# Tuning a minibinder against a lipocalin-like protein

The target is a lipocalin-like domain-containing protein from Bacteroidota. Its binding site spans several strands, a short helix and the neighbouring loops.

Target sequence, possibly one domain of the protein: MTTSVSSTASLAAMQGIWWLISREDYTKDGQRRIDPVLGSDPMGILSYAKDRFSAQFMKRDRTEGSNKQVFTAGQNNTSAAGGYDAYFGTYAIDNESGKVAHTLMGSITPSNVGMTVYRDLKVSDDRLVIQLETTTLEGEEIVRTLVWERIS

Starting binder, a helical design of 80 residues: GLLERFKALRQIVEDYLAASSDEEVEDFFKNTREMLKAAIKRHEELGGKSEEAEKIEIKIRFLQFALFLIHNHRNYRKKR

Modelled complex:
Amino acid sequence: MTTSVSSTASLAAMQGIWWLISREDYTKDGQRRIDPVLGSDPMGILSYAKDRFSAQFMKRDRTEGSNKQVFTAGQNNTSAAGGYDAYFGTYAIDNESGKVAHTLMGSITPSNVGMTVYRDLKVSDDRLVIQLETTTLEGEEIVRTLVWERIS
Amino acid sequence: GLLERFKALRQIVEDYLAASSDEEVEDFFKNTREMLKAAIKRHEELGGKSEEAEKIEIKIRFLQFALFLIHNHRNYRKKR
Repeated sequence: MTTSVSSTASLAAMQGIWWLISREDYTKDGQRRIDPVLGSDPMGILSYAKDRFSAQFMKRDRTEGSNKQVFTAGQNNTSAAGGYDAYFGTYAIDNESGKVAHTLMGSITPSNVGMTVYRDLKVSDDRLVIQLETTTLEGEEIVRTLVWERIS
Repeated sequence: GLLERFKALRQIVEDYLAASSDEEVEDFFKNTREMLKAAIKRHEELGGKSEEAEKIEIKIRFLQFALFLIHNHRNYRKKR
């Protein structure tokens, strides 16, 4: 029996280890913006197991000098220093919003520990897609879309 | 220290957002964004390391954190 899981989050379908295909930011006008913290094509790994999750992201070329405009604290996945972001904690589907709530128990960004952040998450057999609204470091509104492929 | 200041800011902003209408949240976003743009411009004008530039860097970080909190609030929407 085949059940579609493409339209909304499903705890069972989320289980596994996922490898980042893309992390891309677009303005409402459809123009691409590059997050200077993680770059245009970061690497990443995401796991959901039981009631725990973990996520890591790395800029491919961390040897770039620090950008003088990279001032980060508490932004979603883009608040990483040095081209790396990492956090872990618990998760659940939030019935009020219909989104996946992630509660950060550990984070490379200390001010984010204890926060619950919400993501639109859609999952199918071998793809997991996360979307969120956020801003660039300069305050410009963007939609961030992360596409993941299952590796377990 | 600085971590405690970020945590205090988080509490204040989250409490404000929870008590605010959509219009008040939009105004807060716009004001915060304008303050951020001004702070970034001022930081660029200073052109190097100084005590004033370091203070503005911290202000930029607080404003970026406030924007993060605003958007986390917007990303959470009650489902009825």

Every structure and effect described here is computed, not measured. Each step makes one change to the current lead, the best design so far.

## The second and third helices

Step 1 changes R to V at position 33, in the binder's second helix, where arginine rests against target G139. With this change, engagement with the target is predicted to be severely impaired. The variant cannot be placed reliably, perhaps because valine lacks arginine's reach and charge. The starting design remains the lead.

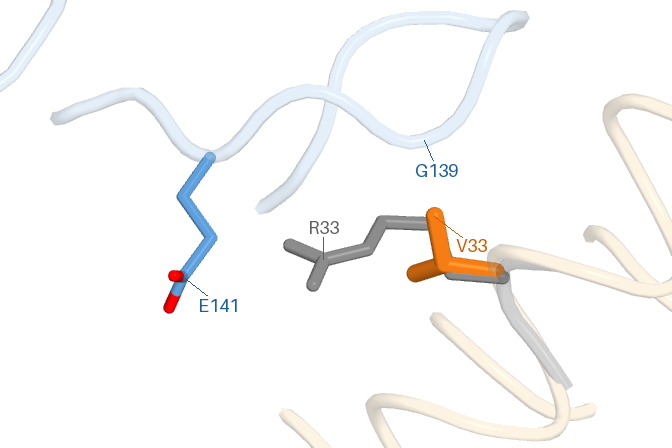
R to V at position 33, overlaid on the earlier pose near target G139 and E141, with the old side chain gray, the new one orange and target residues blue. In every panel, a dashed line is a polar contact in that particular model; the text goes by what most predictions agree on, which may be fewer bonds.

Step 2 changes F to Y at position 65, in the third helix, where phenylalanine lies against target G74 and M115. The complex is predicted to form more readily. Tyrosine sits against target S111 and hydrogen-bonds to its backbone, its side chain and N112. The added hydroxyl seems to suit this polar patch, outweighing some packing lost by binder F6, R61 and F68. Y65 is carried forward.

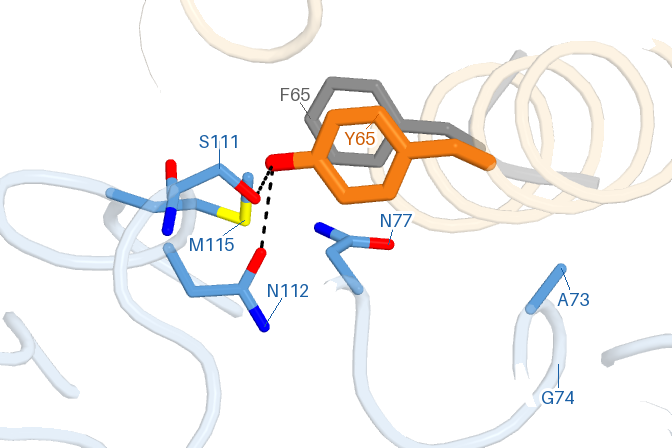
F to Y at position 65, with target G74, S111, N112 and M115.

## The tail and the first helix

Step 3 changes R to L at position 80, the binder's last residue, which only grazes target D120. Against the current lead, the predicted outcome is a wash. Leucine meets target E133, and binder E57 gains contact with target F71, but neither appears to add much. R80 stays.

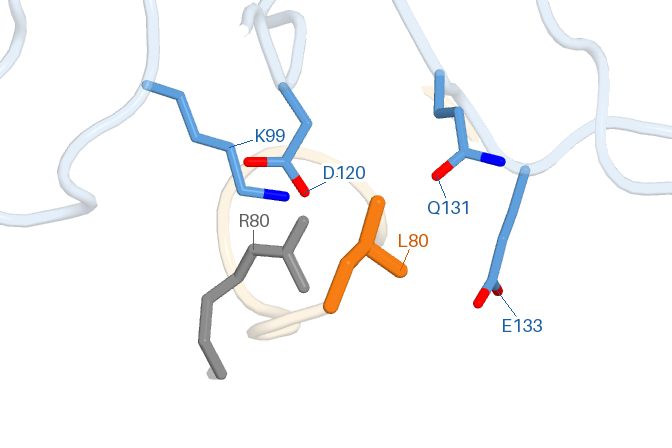
R to L at position 80, overlaid on the new pose near target D120 and E133.

Step 4 changes F to N at position 6, in the first helix, where the ring now touches target N77. The expectation is that this greatly weakens binding. Asparagine hydrogen-bonds to the backbone of target P110 and V113, but the binder sits differently. New hydrogen bonds may be poor compensation for a ring that supports the original arrangement, and F6 is kept.

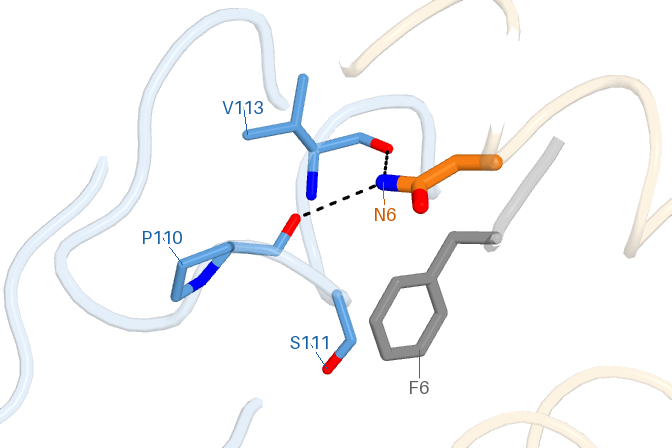
F to N at position 6, overlaid on the new pose near target P110, S111 and V113.

## Facing the target's loops

Step 5 changes I to F at position 60, a third-helix residue with no consistent target contact in the current lead. The variant is predicted to bind far less strongly and is set aside. It has no dependable pose, so contacts do not explain the result, though a larger ring might crowd the binder's own helices.

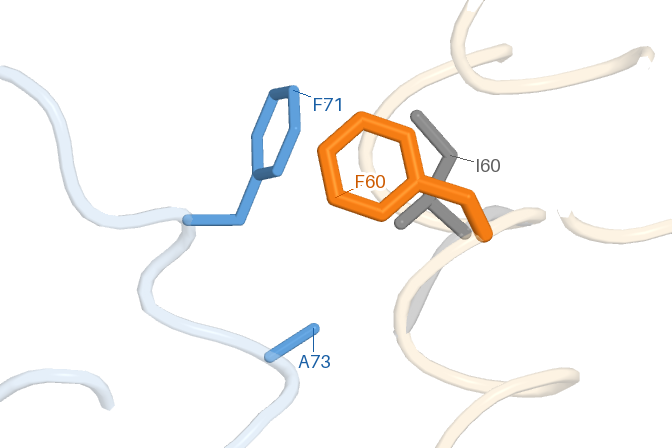
I to F at position 60, overlaid on the earlier pose near target F71 and A73.

Step 6 changes Q to L at position 64, where the third helix touches target A73 and hydrogen-bonds to the backbone of L137. The predicted call is sharply reduced binding. No clear bound arrangement emerges. Leucine's side chain cannot make that hydrogen bond, which plausibly anchors the helix to the loop, so Q64 remains.

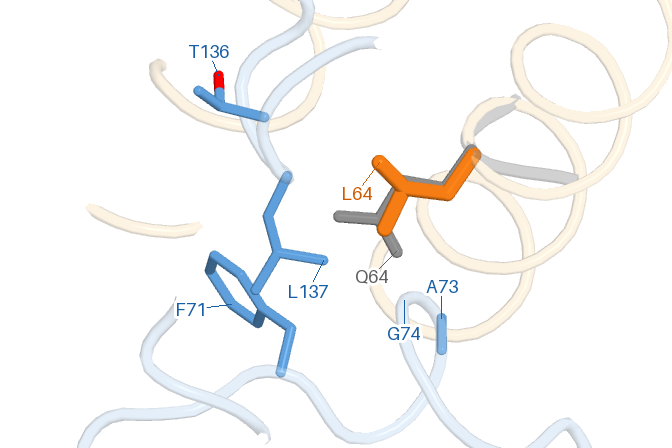
Q to L at position 64, overlaid on the earlier pose near target A73 and L137.

Step 7 changes L to S at position 36, where the second helix leans on target E138. Engagement is expected to be badly impaired, and the binder's placement becomes uncertain. Even a charged residue such as glutamate offers carbon atoms to pack against, and serine is probably too small and polar to cover them. The lead keeps L36.

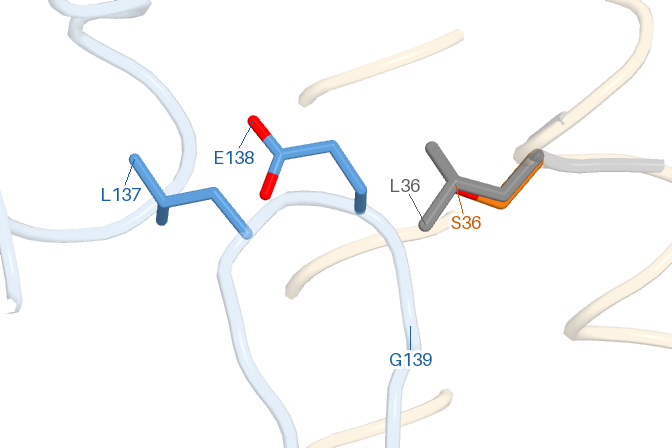
L to S at position 36, overlaid on the earlier pose near target L137, E138 and G139.

## Beside the target's short helix

Step 8 changes Y to W at position 65, replacing the tyrosine that hydrogen-bonds to target S111 and N112. The complex is predicted to form less readily. Tryptophan still lies against S111 but makes none of those bonds, suggesting that its ring nitrogen cannot stand in for the hydroxyl. Binder L69 gains contact with target M115, while binder F29 loses target T135. The change is dropped.

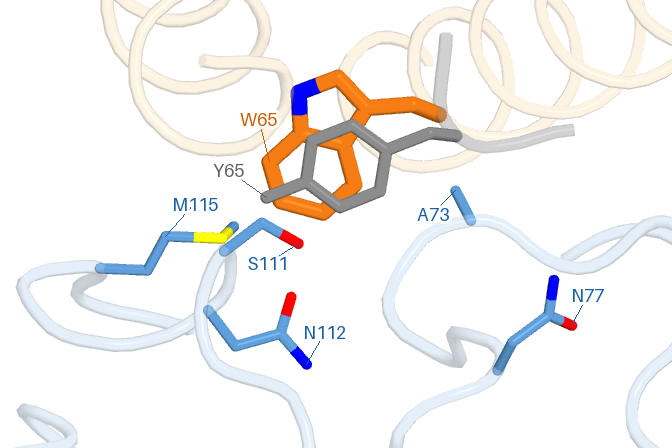
Y to W at position 65, with target S111, N112 and M115.

Step 9 changes Y to G at position 65, removing the side chain that meets target S111 and N112. Relative to the current lead, the computed outcome is a large loss. Glycine only brushes target M115, and although binder F6 and F68 find new packing, binder N75 loses its hydrogen bond to target K99. The series suggests that both ring and hydroxyl contribute, and glycine may also loosen the helix. Y65 stays.

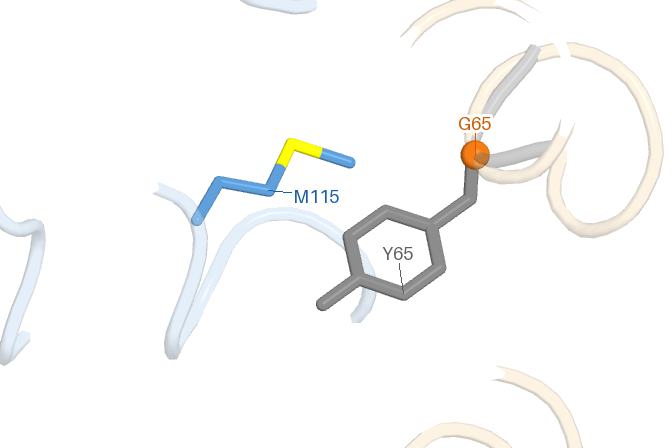
Y to G at position 65, overlaid on the new pose near target M115.

## The two flanks of the site

Step 10 changes R to F at position 61, in the third helix. Arginine touches target A73 and N77 and hydrogen-bonds to the N77 backbone. The prediction is that this weakens binding drastically. There is no trustworthy pose to inspect, but phenylalanine has no side-chain donor to offer that backbone, a possible cause. R61 is retained.

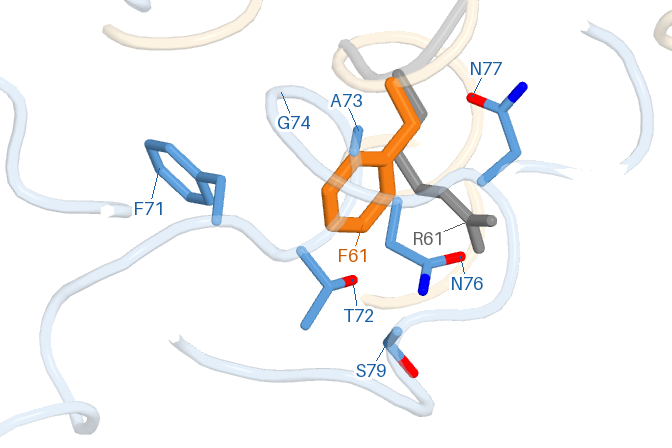
R to F at position 61, overlaid on the earlier pose near target F71, A73 and N77.

Step 11 changes R to N at position 33, where arginine still rests on target G139. The variant is expected to bind much less strongly than the current lead, which stands. Like valine, asparagine yields no reliable placement, so polarity alone seems unable to replace a long, positively charged side chain.

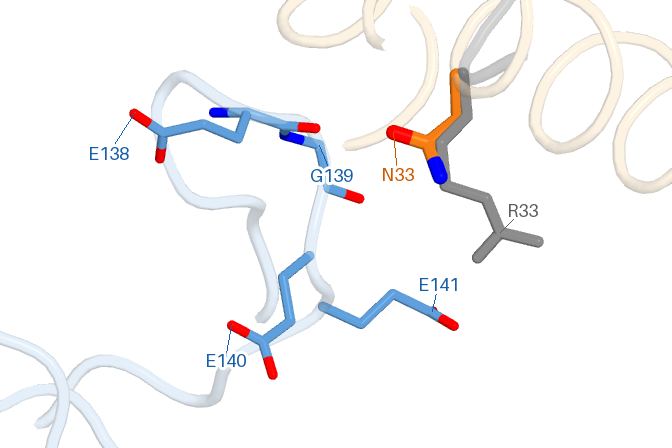
R to N at position 33, overlaid on the earlier pose near target G139 and E141.

Step 12 changes F to K at position 6, exchanging the ring beside target N77 for a flexible, charged chain. The predicted call is greatly reduced binding. The complex is too uncertain to assign contacts, but lysine presumably cannot supply the ring's broad hydrophobic surface. The lead is unchanged.

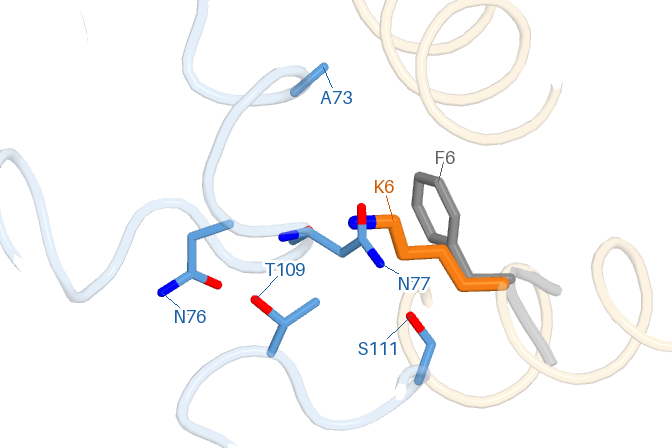
F to K at position 6, overlaid on the earlier pose near target A73, N77 and S111.

Step 13 changes F to S at position 6, putting a small polar residue where the ring meets target N77. Engagement is predicted to be heavily impaired, again without a settled pose. Asparagine, lysine and serine together point to a need for hydrophobic bulk, whether against the target or within the binder. F6 remains.

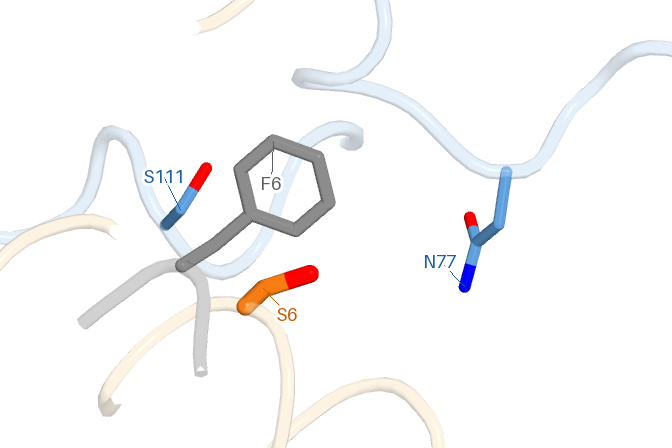
F to S at position 6, with target N77 and S111.

## The target's strands and the adjoining loop

Step 14 changes H to N at position 71, where the binder's third helix lies across target E133, T134 and T135. The complex is expected to form more readily. Asparagine stays against T134 and hydrogen-bonds to both T134 and T135, so a compact amide appears to suit these threonines.

Nearby, binder R33 takes over from binder R74 in a salt bridge with target E141 and also presses against it. R33 trades its packing on target G139 for a hydrogen bond to that residue's backbone. This rearrangement may contribute too. N71 joins Y65 in the current lead.

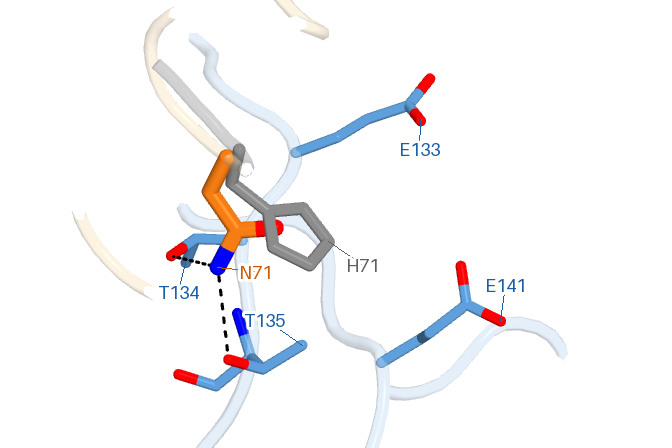
H to N at position 71, with target E133, T134, T135 and E141.

Step 15 changes Q to S at position 64, where glutamine now rests on target L137 and hydrogen-bonds to its backbone. Compared with the current lead, the predicted outcome is a loss. Serine merely skims target F71. Binder R33 reverts to packing against target G139, and binder R74 regains its salt bridge with target E141. Together with the leucine result, this suggests that the position needs both reach and polarity. Q64 is kept.

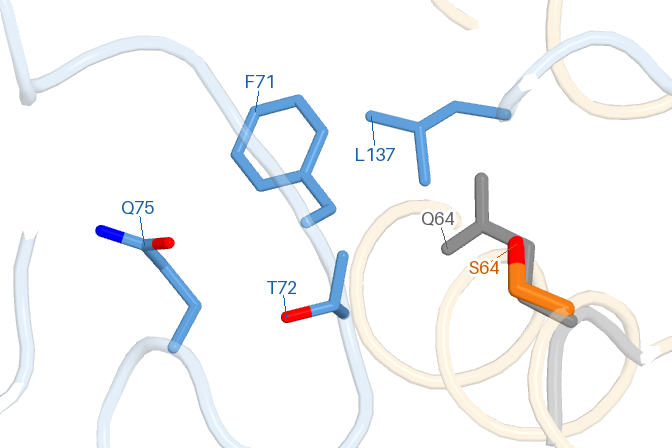
Q to S at position 64, with target F71 and L137.

## Around the rim

Step 16 changes K to N at position 78, in the binder's tail. Lysine lies against target E133 in a salt bridge, and its backbone hydrogen-bonds to target K99. The expectation is that binding is essentially unchanged. Asparagine hardly reaches K99, while binder F6, R61 and R74 gain contacts and R33 loses some packing. These shifts may cancel, or the tail's salt bridge may be worth little. K78 stays.

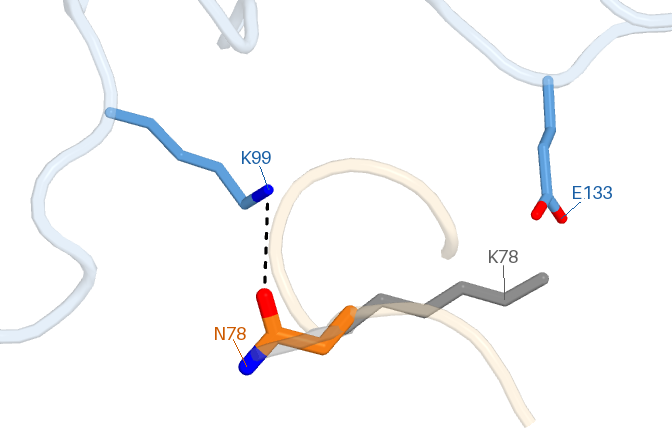
K to N at position 78, with target K99 and E133.

Step 17 changes R to K at position 33, where arginine hydrogen-bonds to the target's G139 backbone and meets E141 through packing and a salt bridge. The variant is predicted to bind about as strongly as the current lead. Lysine keeps only the salt bridge, so length and positive charge, which valine and asparagine lack, seem sufficient in this design. The lead retains R33.

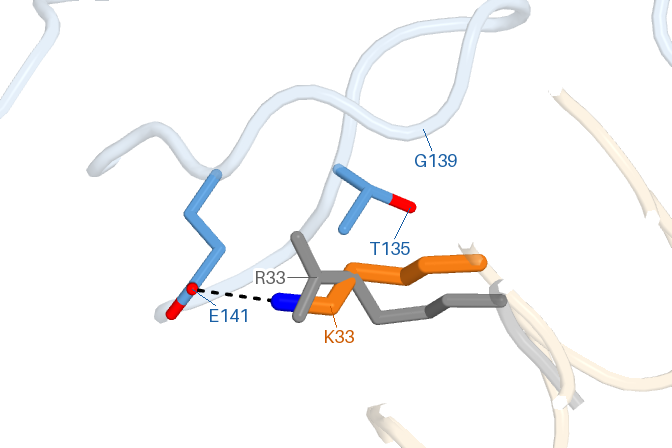
R to K at position 33, with target T135, G139 and E141.

Step 18 changes K to T at position 7, where the first helix touches target S111. The predicted call is no appreciable effect on binding. Threonine makes only faint contact with S111, and binder L69 loses contact with target M115, suggesting that neither interaction is decisive. The change is not carried forward.

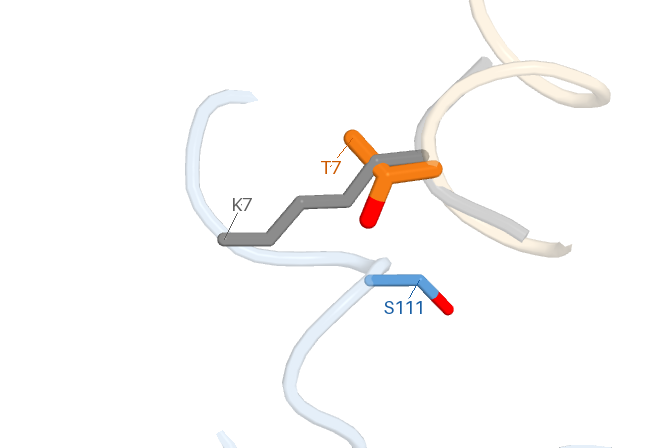
K to T at position 7, with target S111.

## The whole interface

The best design is the one from step 14, combining F to Y at position 65 with H to N at position 71. It is predicted to bind far better than the start, with a confidently modelled interface.

Final sequence: GLLERFKALRQIVEDYLAASSDEEVEDFFKNTREMLKAAIKRHEELGGKSEEAEKIEIKIRFLQYALFLINNHRNYRKKR

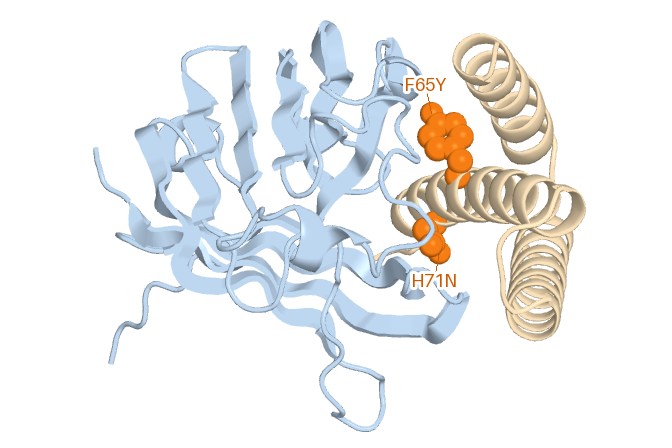
The final complex, with the target pale blue, the binder pale orange and the changed side chains, Y65 and N71, as orange spheres.

The predictions favor a third helix that presents well-placed hydrogen-bonding groups: tyrosine at 65 for target S111 and N112, asparagine at 71 for target T134 and T135, and glutamine at 64 for the target's L137 backbone. Around these, they favor a long, positive side chain at binder position 33 facing target E141, along with the hydrophobic bulk of binder F6 and L36. Binder R10, N72, N75 and Y76 also make hydrogen bonds in the modelled complex, although no step tests them.

Binder positions 7, 78 and 80 each tolerate the one replacement tried. Elsewhere in the binder, the predictions argue against phenylalanine at 60 or 61, polar residues at 6, serine at 36, short neutral side chains at 33, and replacements at 64 or 65 that give up their hydrogen bonds.